Review of nanobody variants against ladderlectin

The target was ladderlectin from rainbow trout (Oncorhynchus mykiss). The modelled site consisted mostly of loops, which presented aromatic and aliphatic side chains beside a more polar stretch, with a helix along one edge.

Target sequence: ATVLELFQDFEQALHLGAKGEDERVVAAENRNQCPTGWFQFGSRCFMFVETARSWPLAERHCVSLGANLASVHSSAEYQFLQEVVASKTGGFSTPWIGGFDAVQDRLWFWSDGSEFDYQNWKKGEPNNSGGREPCIVINWRDEYRWNDINCGNSFPSGVLQKNVEIQKNEPT

Starting nanobody (VHH) sequence: QLQLVESGGGLVQAGGSLRLSCTASGSTFGMGWFRQGPGKEREFVAYILQRGGSTYYADSVKGRFTISRDNAKNTLYLQMNSLKSEDTAVYYCAALEPSNLFEMVWGKGTRVTVSS

Structure prediction before any mutation:
Amino acid sequence: ATVLELFQDFEQALHLGAKGEDERVVAAENRNQCPTGWFQFGSRCFMFVETARSWPLAERHCVSLGANLASVHSSAEYQFLQEVVASKTGGFSTPWIGGFDAVQDRLWFWSDGSEFDYQNWKKGEPNNSGGREPCIVINWRDEYRWNDINCGNSFPSGVLQKNVEIQKNEPT
Amino acid sequence: QLQLVESGGGLVQAGGSLRLSCTASGSTFGMGWFRQGPGKEREFVAYILQRGGSTYYADSVKGRFTISRDNAKNTLYLQMNSLKSEDTAVYYCAALEPSNLFEMVWGKGTRVTVSS
């Protein structure tokens, strides 16, 4: 890292400290408590998987890693997830996240079982177009917000999440 | 395969109460109740998530029905109060397994008849 990059990181951390916990403080100043390749936001770890899968297979892959497709609980967390995607793709990939409403139309759940307490739908969504759009992608088209879509489509394996563990990082 | 066994259905007068039970044979992401009245399509009644215990209700039953779960017995309950004739239906226990969030597992149903 250049001296300028380190200086900007310190300036950013000072501003974030004055406003409480923020993703940049977590990324720049706190020790990373997430496994290698995962990005920390607050008490949670996120990772982007470029391999395209249907939603059920993407969720199963996350579970095999001890995680779930990501839940989103604030605009700040959503922006962080978009940054994780952009850092890996150089742009606006359209990955799955953990939202689904297959139990009852318009009753959204996160696959990790957390409360569905934040929404960022593209204007006019969710519309359940075609009657079978029970899954959520992000970065949808020109608004870069959420869309409900058929779970059998193939998109990158979402933005994964884990809880931050109280354990030391291990050398790889 | 996850299996669900309901009980507690019966005949009750309007304004009365009834409690349905459903025992699950394995782990669930959540469990709930649906019902199918005479000549009607199956409709959502209530759901409870395993994690955190969040509950959800159809508008037609809010304030009258209470869904709950006994995790030690792996048993779902539906307490139905202030019953109305339009609550007459076969009530189905339903659940999702954590490994398969898109294939609902159904019980065989229990009949509730509310006489006026």

All structures were computed, and every effect described comes from a model's assessment of the interface, with nothing measured. Residues are numbered sequentially along each chain, without an antibody numbering scheme. Each variant was made from, and compared with, the best design at that point, called the parent sequence.

1. Ser99→Tyr replaced a binder residue that had no steady contact with the target. Predicted affinity showed no real departure from the parent sequence, and the change was not kept. The tyrosine reached target Arg60 and the pose shifted: binder Phe29 traded target Phe109 and Gly113 for Trp55 and Glu59, while binder Arg51 moved its hydrogen bond from target Asp112 to Asn68. Gains and losses may have cancelled.

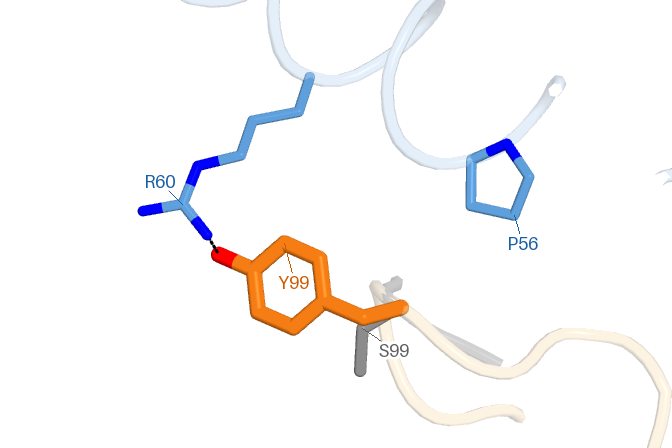
Ser99→Tyr near target Pro56 and Arg60, with the old binder laid onto the new pose, the old side chain gray, the new one orange and target residues blue. Here and below, any dashes link polar atoms that lie close in one sampled model; the description keeps to bonds found in a majority of the models.

2. Leu101→Ile altered a side chain resting against target Trp55, Phe100 and Ser111. The binding outlook was likely negative, so leucine stayed. The variant could not be placed with confidence. Isoleucine branches closer to the backbone and may have fitted this aromatic patch less well.

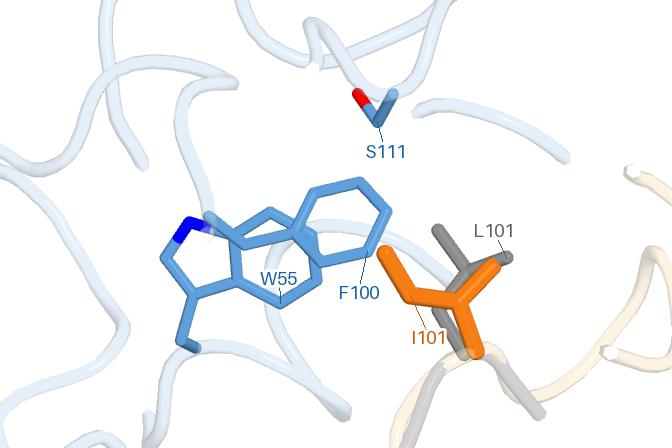
Leu101→Ile laid onto the earlier pose, with target Trp55, Phe100 and Ser111.

3. Arg51→Lys + Phe102→Leu changed two parts of the interface. The arginine had hydrogen-bonded to the backbone of target Asp112 and touched Gly113; the phenylalanine had met target Trp55, Pro56, Phe100, Ala102, Cys135 and Cys151. With both changes in place, the binder was predicted to bind far better, and this became the parent sequence. Lysine preserved arginine's contacts, while leucine gave up Ala102 and Cys135. The smaller leucine may have sat more comfortably in the pocket, but neither change was tested alone.

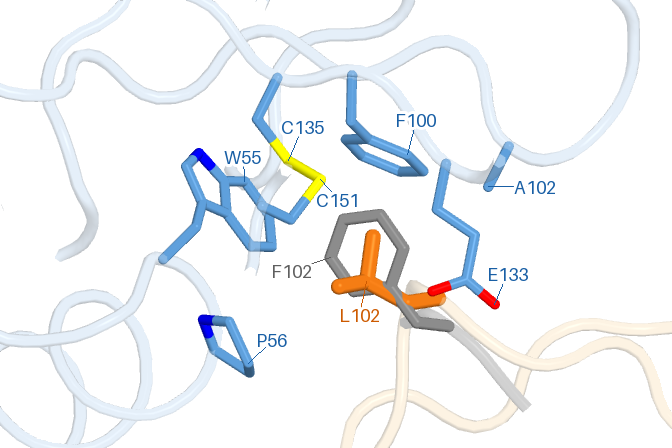
Phe102→Leu among target residues including Trp55, Pro56, Phe100 and Cys151.

4. Phe29→Val + Tyr56→Leu removed two binder rings, the first lying against target Phe100, Phe109, Ser111 and Gly113, the second against Leu107 and Phe109. The pair greatly weakened predicted binding and was dropped. No reliable pose emerged. Loss of aromatic packing around target Phe109 was a plausible cause, though each change's share was unknown.

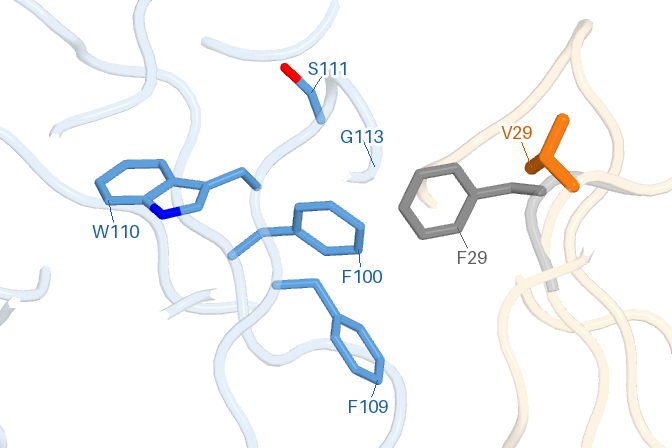
Phe29→Val laid onto the earlier pose, with target Phe100, Phe109, Trp110, Ser111 and Gly113.

5. Leu49→Phe + Tyr56→Trp enlarged two residues that touched target Phe109, with the tyrosine also reaching Leu107. Computed affinity declined steeply from the parent sequence, which was retained. The binder's placement was uncertain. Two bulkier side chains may have crowded the same target ring.

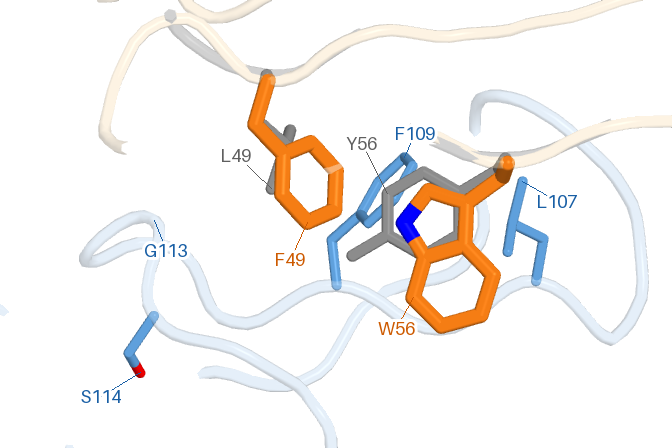
Leu49→Phe + Tyr56→Trp laid onto the earlier pose, near target Leu107 and Phe109.

6. Leu49→Trp changed only the leucine lying against target Phe109. The predicted binding outlook was strongly negative, and leucine was kept. There was no dependable pose from which to read contacts, but the large indole probably exceeded the room available.

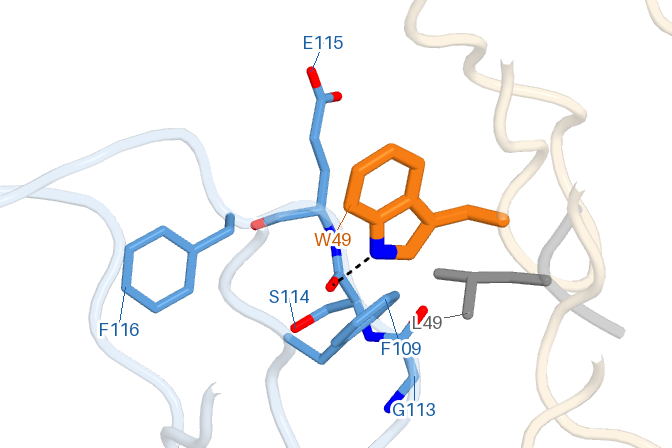
Leu49→Trp with target Phe109 and the stretch from Gly113 to Phe116.

7. Leu102→Tyr put a ring where the binder's leucine met target Trp55, Pro56, Phe100 and Cys151. With tyrosine in place, the binder was expected to bind far worse, and the variant was set aside. Only the Pro56 contact survived. This largely hydrophobic pocket had accommodated phenylalanine, so the added hydroxyl may have made the side chain too long or too polar.

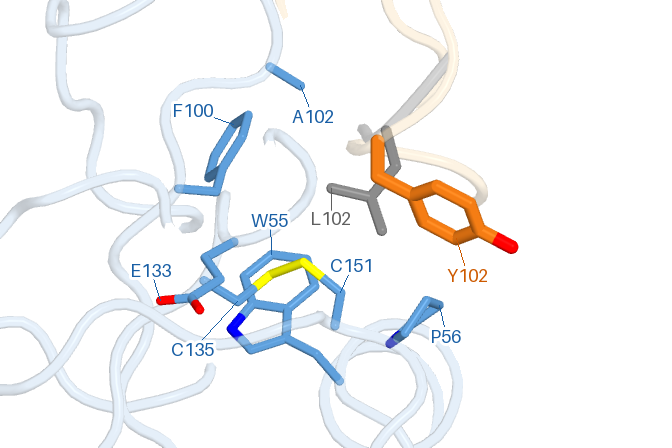
Leu102→Tyr with target residues including Trp55, Pro56, Phe100 and Cys151.

8. Tyr56→Phe + Met104→Tyr removed the hydroxyl from the ring beside target Leu107 and Phe109, and replaced a methionine touching target Val103. Together they sharply weakened modelled binding, and neither was carried forward. The complex had no trustworthy arrangement. The missing hydroxyl, the stiffer and bulkier residue at binder position 104, or both could have been responsible.

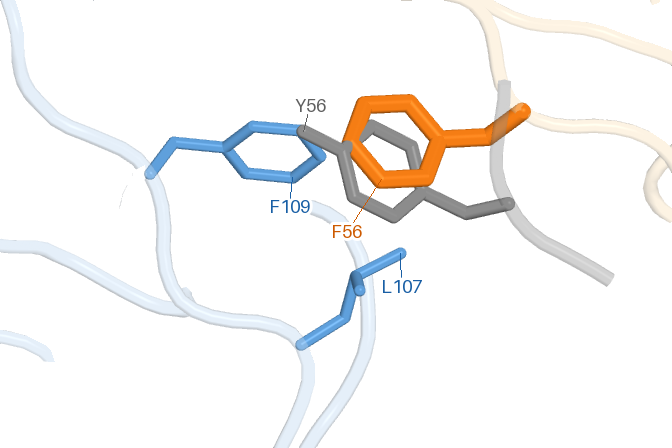
Tyr56→Phe beside target Leu107 and Phe109.

9. Gly52→Thr added a side chain where the binder had made no consistent contact. Predicted affinity improved over the parent sequence, and this variant took its place. Threonine settled against target Ser114, binder Ser54 gained a hydrogen bond to target Glu115, and binder Phe29 reached target Trp110. A small polar residue suited this polar stretch, and replacing flexible glycine may also have steadied the binder loop.

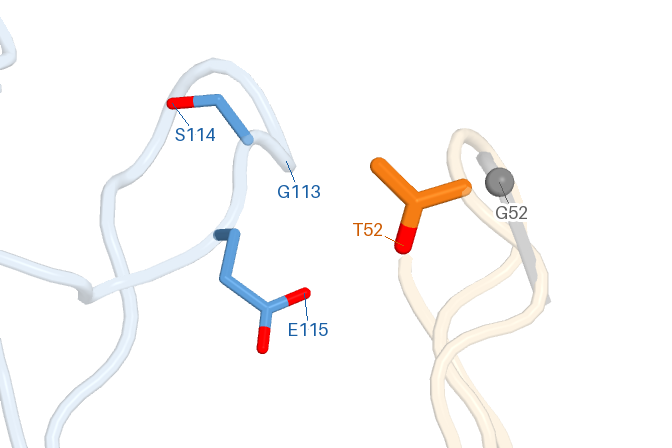
Gly52→Thr beside target Gly113, Ser114 and Glu115.

10. Met104→Pro replaced the methionine in contact with target Val103. The outlook for binding was likely negative, and methionine remained. Proline still touched Val103 and binder Leu102 picked up target Ala102, but the hydrogen bond from binder Ser54 to target Glu115 disappeared. Proline's constrained backbone may have altered how the binder sat.

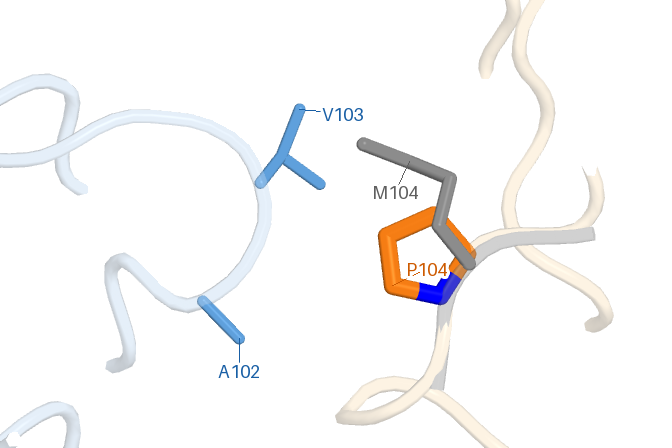
Met104→Pro beside target Ala102 and Val103.

11. Tyr56→Thr shortened the side chain covering target Leu107 and Phe109. With this change, the binder was predicted to bind much worse, so tyrosine stayed. Threonine made no steady contact. Binder Phe29, Tyr47 and Thr52 also lost target Trp110, Val103 and Ser114, respectively, although binder Leu102 gained target Ala102. The tyrosine appeared to support packing well beyond its own contacts.

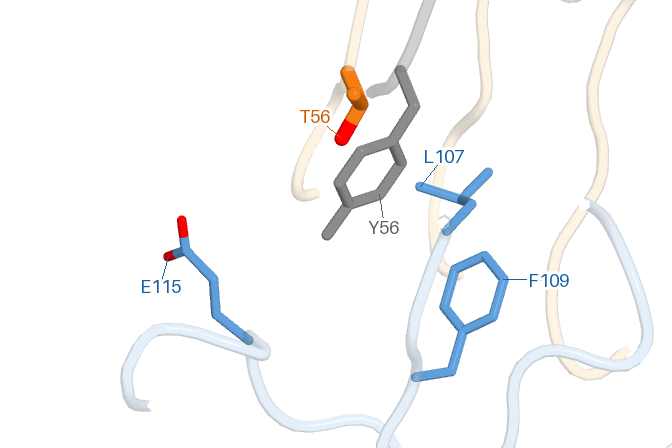
Tyr56→Thr with target Leu107, Phe109 and Glu115.

12. Glu97→Pro removed a charge at a binder position with no stable target contact. It left predicted binding about as it was and was not adopted. Proline made no steady contact either, which probably explained the tolerance.

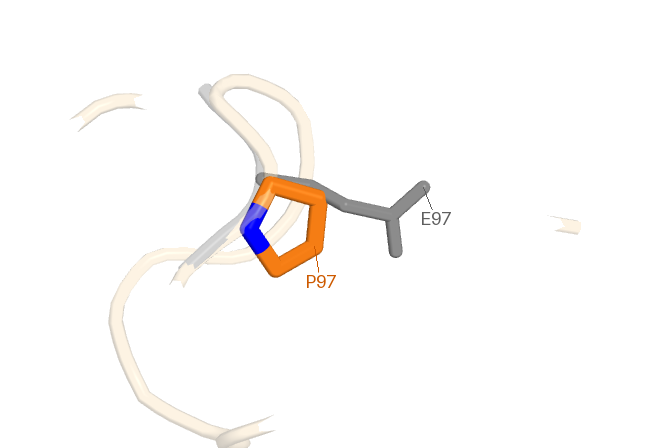
Glu97→Pro, with no target residue near enough to be drawn.

13. Tyr47→Thr took away a ring that spanned target Val103 and Phe109. Modelled affinity fell far below that of the parent sequence, and the change was discarded. The binder could not be positioned reliably. Threonine was presumably too short to bridge those two hydrophobic residues.

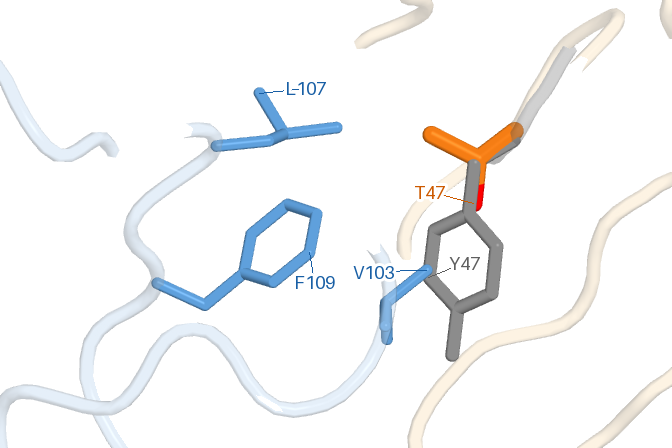
Tyr47→Thr laid onto the earlier pose, with target Val103, Leu107 and Phe109.

14. Thr52→Gly + Ser54→Thr restored glycine where threonine touched target Ser114, and added a methyl group to the residue hydrogen-bonded to target Glu115. The binding outlook was likely negative, and the parent sequence stood. Neither new residue held a contact, and binder Phe29 lost target Trp110. This undid the contacts gained in variant 9, so the glycine could have accounted for the decline; the separate effect of Ser54→Thr was unknown.

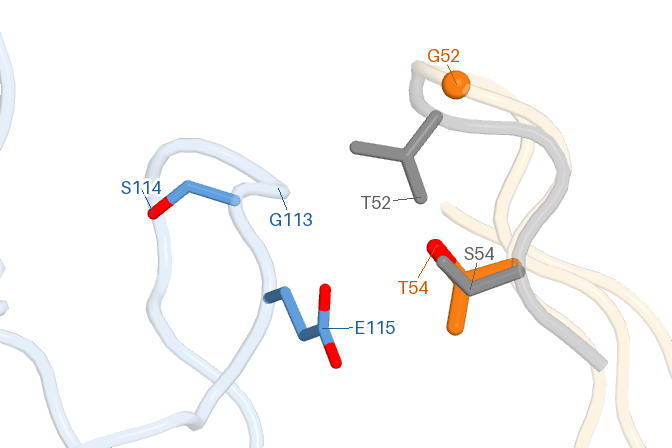
Thr52→Gly + Ser54→Thr beside target Gly113, Ser114 and Glu115.

15. Leu49→Ser + Tyr56→Trp shrank one residue touching target Phe109 and enlarged the one touching both Leu107 and Phe109. The combination greatly weakened computed binding and was not kept. No convincing pose was obtained. Serine may have sacrificed hydrophobic packing, and tryptophan may have fitted poorly even beside a smaller neighbor, but the two effects could not be separated.

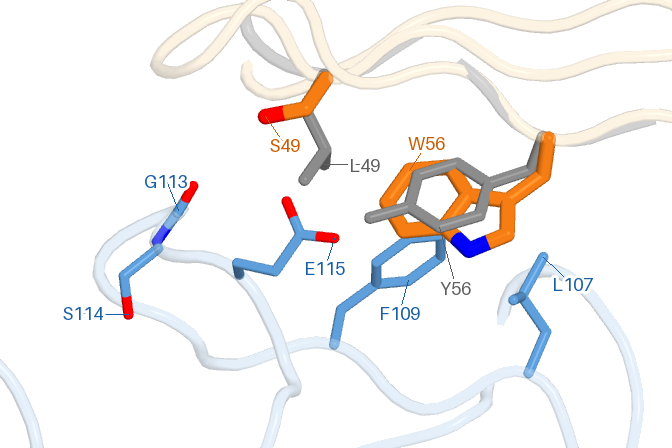
Leu49→Ser + Tyr56→Trp laid onto the earlier pose, near target Leu107 and Phe109.

The best design overall was variant 9, carrying Arg51→Lys + Gly52→Thr + Phe102→Leu. It was predicted to bind far better than the start, and its interface was modelled with confidence.

Final sequence: QLQLVESGGGLVQAGGSLRLSCTASGSTFGMGWFRQGPGKEREFVAYILQKTGSTYYADSVKGRFTISRDNAKNTLYLQMNSLKSEDTAVYYCAALEPSNLLEMVWGKGTRVTVSS

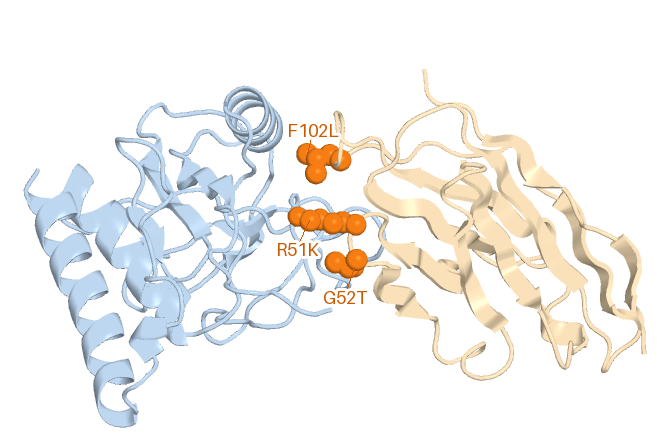
The whole final complex, with the target pale blue, the binder pale orange and the side chains that differ from the start as orange spheres.

The predictions favored a binder that covered target Val103, Leu107 and Phe109 with closely fitted side chains: tyrosines at binder positions 47 and 56, and a medium-sized leucine at 49. Binder Phe29 also lay against target Phe109, though it was only changed as part of a pair. Binder Phe34, Phe44, Leu96 and Met104 completed this hydrophobic face, the first three untested. Against target Trp55 and Phe100, the favored design placed leucines at binder positions 101 and 102.

Along the polar stretch, the predictions favored binder Thr52 against target Ser114, accompanied by hydrogen bonds from binder Lys51 to the target Asp112 backbone and from binder Ser54 to target Glu115. Lys51 and Leu102 improved on the starting residues as a pair and are best kept together.

The predictions argued against shortening binder Tyr47 or Tyr56 to threonine, and against tryptophan at 49, isoleucine at 101, tyrosine at 102 or proline at 104. Binder positions 97 and 99 each tolerated the one change tried, with no predicted benefit.